The target was an NADPH-dependent FMN reductase, possibly a single domain of the protein. Its binding site consisted mostly of loops, where aromatic side chains lay near positively charged ones, and the binder was a helical minibinder of 63 residues. Nothing was tested at the bench: all structures and effects on binding were computed.

Target sequence: MKIGIIIHSHSGNTLSVAQKIKDRLAAAGHSVNLEQVTAVNGDPKEARNVQLKDIPDTSKYDLLIFGAPVWAFSLSPVMKLYLSQLPSMQGKKIGCFVTQQLRFRFMGGNNAISQMKKACQSKGGSIYETGIVNWSHKQREARIEEVVQKLGEV

Starting binder: QNEYLKAMEDIHRGMKKLSKEEKKEVLKELKNAFDNRKEAVYDEGILFYKDEFLKIAEEVAKQ

Swaps always refer to the binder, and each mutant was made from and compared with the best design so far, initially the starting binder.

## Mutant 1

D10E/L18R/L30Y/E39M was predicted to destabilize the complex severely. Binder L18 had packed against target F104 and F106, L30 against target F73 and M107, and E39 had hydrogen-bonded to target W71. Adding charge or bulk at hydrophobic contacts may have hurt, but the mutant had no reliable pose to inspect.

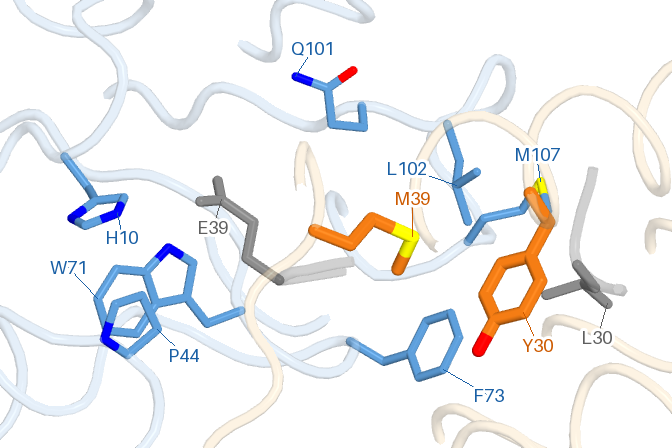
E39M and L30Y near target W71, F73 and M107, with old side chains gray, new ones orange and target residues blue. These views use one predicted model apiece and draw its polar contacts as dashes; a bond that most other predictions lack is treated as absent in the text.

## Mutant 2

G14E was expected to reduce affinity. In the first helix, glutamate reached target F106, which glycine had only grazed, but binder L18 lost target F104 and E29 lost its hydrogen bond to target S136. A charged group probably suited this aromatic surface poorly.

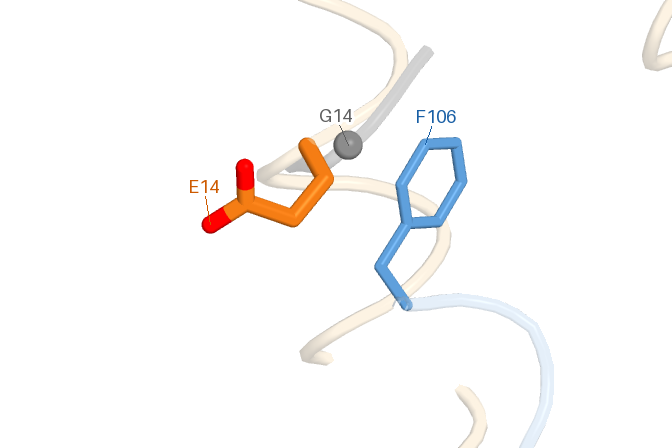
G14E beside target F106.

## Mutant 3

K6R/E29A left predicted affinity essentially unchanged. Alanine gave up the second helix's hydrogen bonds to target S136 and the R103 backbone, while R6 made no lasting contact. Binder E22 gained a salt bridge to target R103, perhaps compensating. The starting binder was retained.

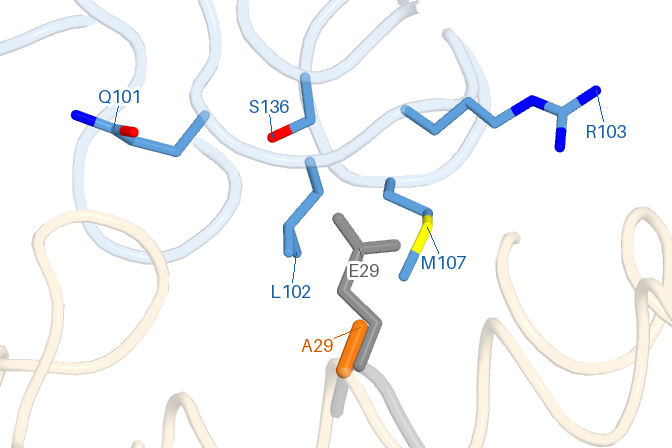
E29A with target L102, R103 and S136.

## Mutant 4

E3D/G14L/E25K/E29R was far less likely to bind, by the model, and could not be placed with confidence. Binder E25 and E29 had both engaged target R103, so making them positive plausibly introduced repulsion. The mutant also shortened E3, the salt-bridge partner of target K80.

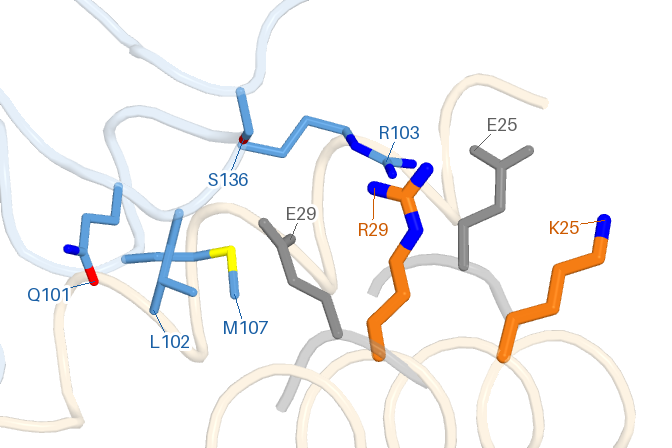
E29R and E25K near target R103, with the mutant superimposed on the earlier design's pose.

## Mutant 5

E29K/E39K/A40L/E44D was strongly disfavored by the calculation, which settled on no dependable pose. Lysines replaced the glutamates that had contacted target R103 and W71, leucine enlarged a loop residue lying against target A72 and F73, and the acid paired with target R48 became shorter. Their effects could not be separated.

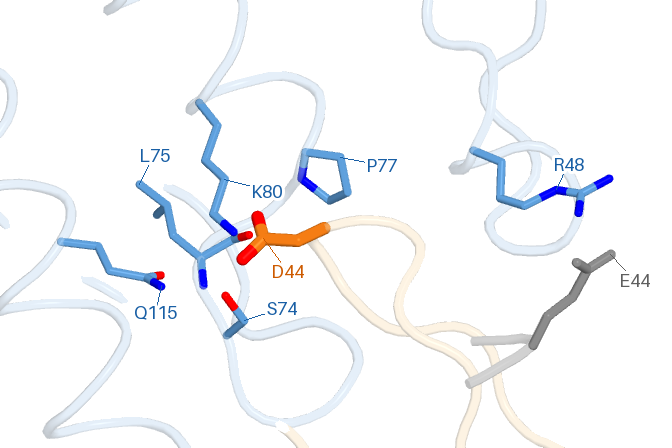
E44D near target R48, with the mutant overlaid on the earlier design's pose.

## Mutant 6

Q1S was computed to be neutral. Neither N-terminal residue held a contact with the target, although binder I11 moved from target F106 and M107 to F73. The swap was not kept.

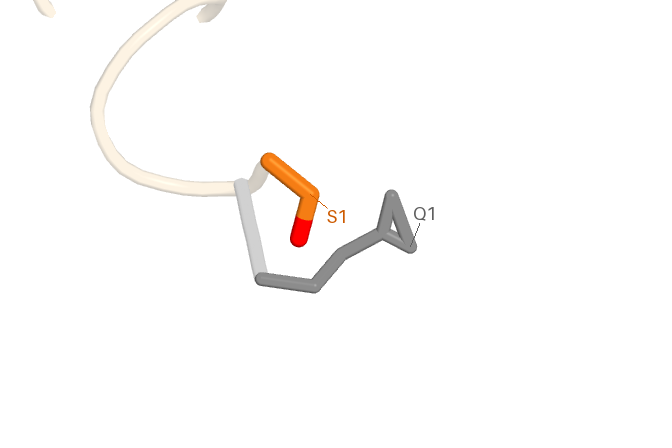
Q1S, with no target residue close enough to show.

## Mutant 7

For V26M/K38L/A40W/Y42E, a large loss of affinity was predicted. The backbone of binder A40 had hydrogen-bonded to target A72 and F73, and tryptophan may have been too bulky there. The packing of binder Y42 against target K45 also lost its ring. With the pose uncertain, both explanations remained tentative.

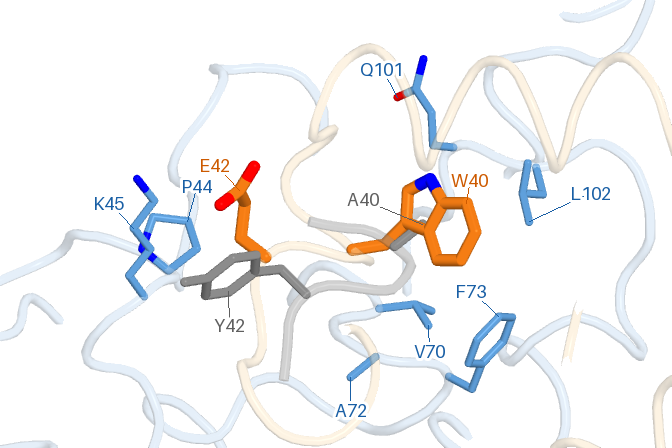
A40W and Y42E near target K45, A72 and F73.

## Mutant 8

M15N was computed to be highly unfavorable. Methionine in the first helix had packed against target F106, whereas the shorter, polar asparagine kept no contact, and binder I11 also lost target M107. As a lone swap, it suggested that covering F106 from this position mattered.

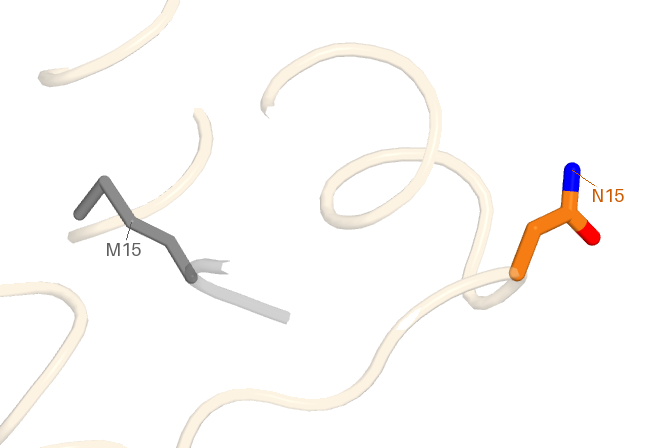
M15N, with the old binder superimposed on the new pose and no target residue near enough to draw.

## Mutant 9

D10S/M15Y/E25A/E39D was expected to reduce affinity sharply, and its placement was unreliable. It replaced the methionine on target F106, removed the acid paired with target R103, and shortened the side chain that had reached target W71. Any of these could have contributed.

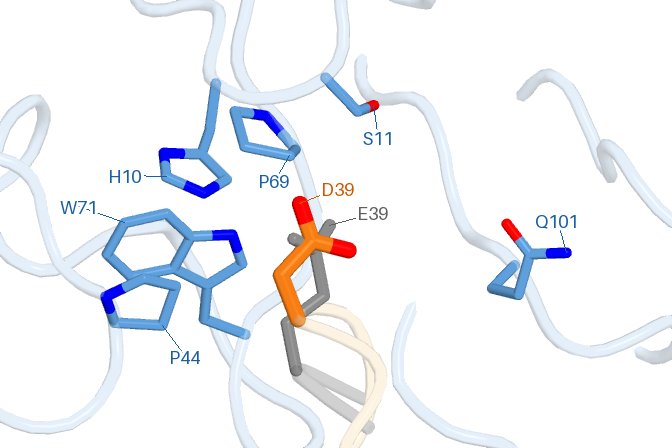
E39D near target P44, W71 and Q101.

## Mutant 10

V26A/E29Q/A40D/G45E was predicted to stabilize the complex and became the best design so far. In the binder loop, D40 kept the backbone hydrogen bonds to target A72 and F73 and added one to the backbone of target Q101. A short polar side chain seemed well suited to that exposed main chain, though no swap was isolated. Binder Q29 still bonded to the target R103 backbone, A26 kept target F104 but lost M107, and E45 came just within reach of target R48. Binder E22 also paired with target R103.

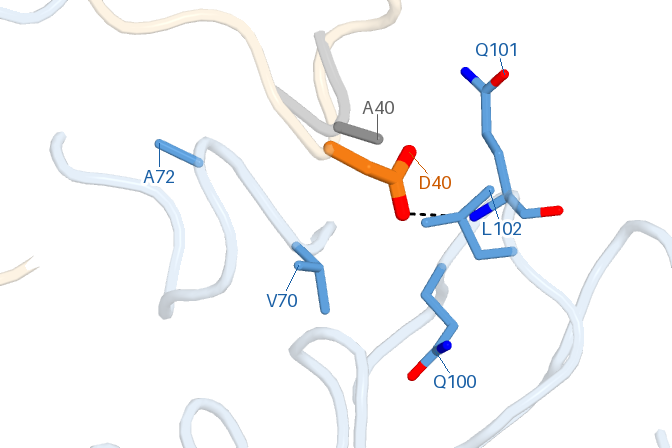
A40D among target A72, Q101 and L102.

## Mutant 11

E44R/I46V made no appreciable difference to predicted stability and was set aside. In the third helix, binder E44 had by then only brushed target R48, and arginine instead formed a salt bridge with target E46. Valine preserved isoleucine's packing against target A72 and F73.

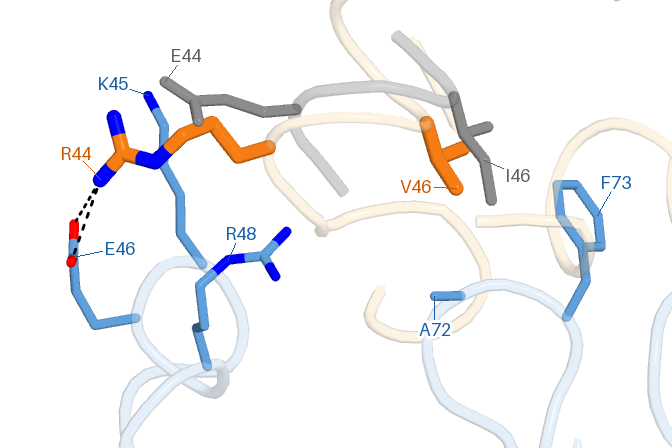
I46V and E44R with target E46, R48, A72 and F73.

## Mutant 12

Q1S, now added to mutant 10, was favored by the calculation and carried forward. Elsewhere, binder E45 formed a salt bridge with target R48, Q29 packed against target R103, and E39 against target Q101. Serine itself made no steady contact and had been neutral earlier, so any benefit was indirect and not clearly explained.

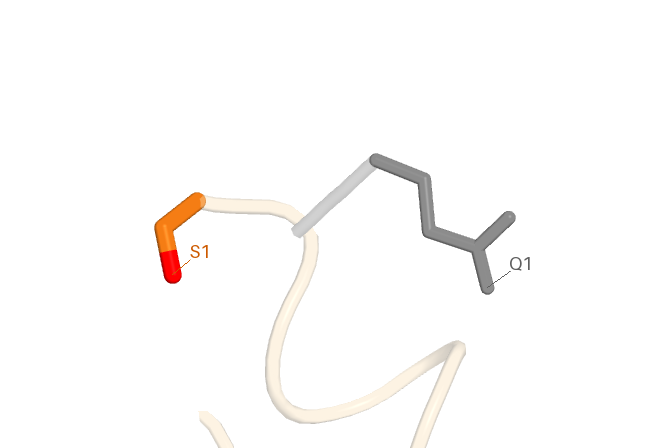
Q1S, with the old binder overlaid on the new pose and no target residue in range.

## Mutant 13

E3D/L18K/E39D/D40T was predicted to be greatly destabilizing. Binder D39 no longer reached target W71, and T40 lost the hydrogen bonds to target A72, F73 and Q101, which suggested that the loop had come partly unseated. Binder D3 also lost the salt bridge to target K80, although K18 still lay against target F104 and F106.

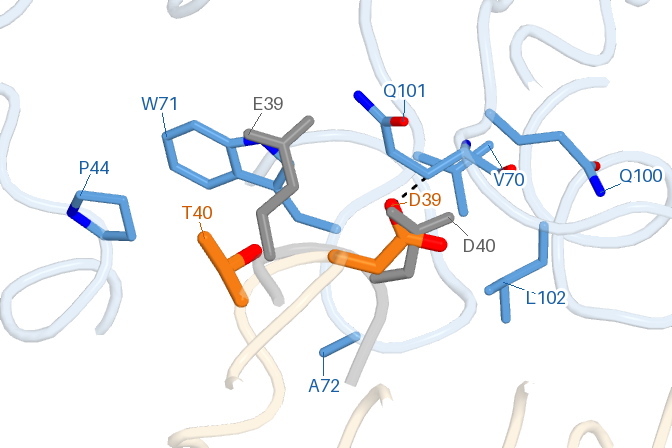
E39D and D40T near target W71, A72 and Q101.

## Mutant 14

Y42S made binding much less likely, by the model. Tyrosine had packed against target K45, whereas serine only grazed target R48. The binder shifted, and its A7 left target F73. The ring thus appeared to brace the whole pose from the loop.

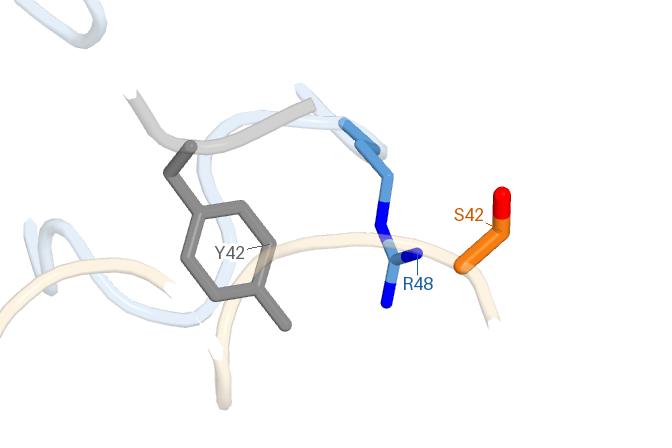
Y42S near target R48, with the old binder superimposed on the new pose.

## Mutant 15

The calculation disfavored D40E/I46M. Binder E40 kept its hydrogen bonds and extended to target V70 and Q100, while M46 still packed against target A72 and F73. However, the salt bridge from binder E45 to target R48 disappeared, as did the packing of Q29 against target R103. The longer side chains may have nudged the binder out of its better fit.

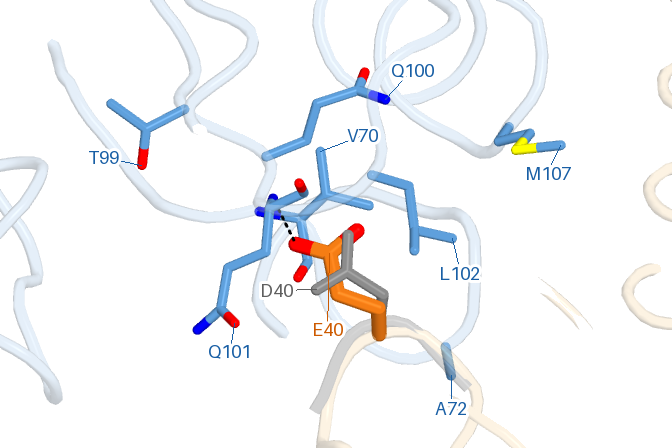
D40E among target V70, Q100, Q101 and L102.

## Mutant 16

L18F/E22L/E39A/V41L was expected to reduce affinity substantially. Binder F18 and L41 kept their aromatic partners, but A39 lost the hydrogen bonds to target W71 and A72, and L22 could not form a salt bridge with target R103. Binder Q29 also released the R103 backbone. The retained hydrophobic packing apparently could not offset these polar losses.

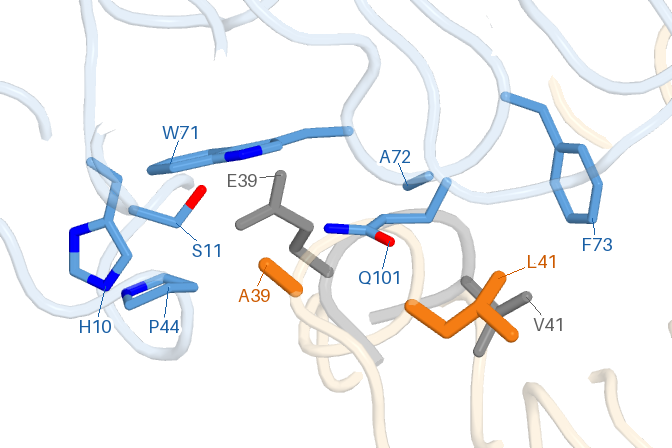
E39A and V41L with target W71, A72 and F73.

## Mutant 17

K24I/K38L was expected to enhance affinity, and both swaps were kept. Position 24 in the second helix made no steady contact, and loop position 38 only skimmed target Q101 before and after. Binder Y42 gained target P44, while E39 lost its packing against target P44 and Q101. These contacts did not explain the gain, though removing two lysines might have eased repulsion from a basic site.

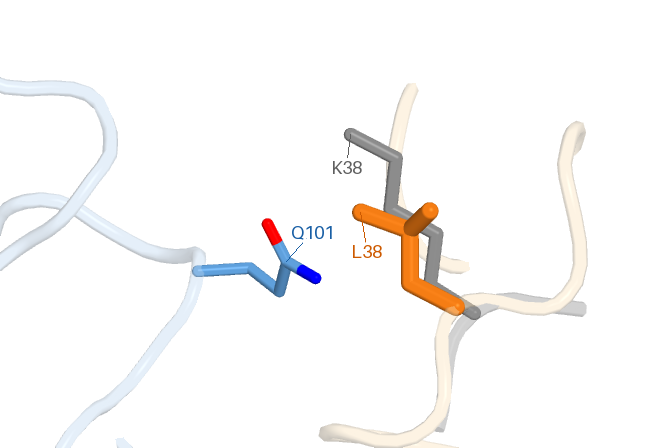
K38L beside target Q101.

## The final design and its target

Mutant 17 was the best design overall, carrying Q1S/K24I/V26A/E29Q/K38L/A40D/G45E. It had a confidently modelled interface and was far more likely to bind than the starting binder, by the model.

Final binder: SNEYLKAMEDIHRGMKKLSKEEKIEALKQLKNAFDNRLEDVYDEEILFYKDEFLKIAEEVAKQ

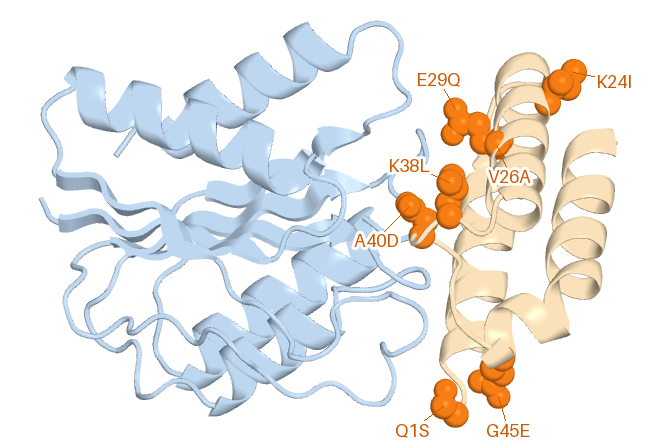
The final complex, with the target pale blue, the binder pale orange and side chains differing from the start as orange spheres.

The predictions favored hydrophobic cover for the target's phenylalanines. Binder A7, I11, L30, V41, I46 and F53 surrounded target F73, while M15, L18 and A26 covered target F104 and F106. Asparagine at binder position 15 and glutamate at 14 were each unfavorable alone.

In the binder loop, the calculations favored E39 against target W71, a short acid at 40 bonded to the target backbone, and the Y42 ring against target P44 and K45. Every mutant that replaced E39 fared much worse, as did those with leucine, tryptophan or threonine at 40, though always alongside other swaps.

Around this core, the preferred design placed acids opposite the target's arginines: binder E22 and E25 at R103, and D43 and E45 at R48, with neutral Q29 bonded to the R103 backbone. The predictions argued against positive charge facing target R103, a small residue at binder position 42, and changes that loosened the loop's backbone pairing with target A72 and F73.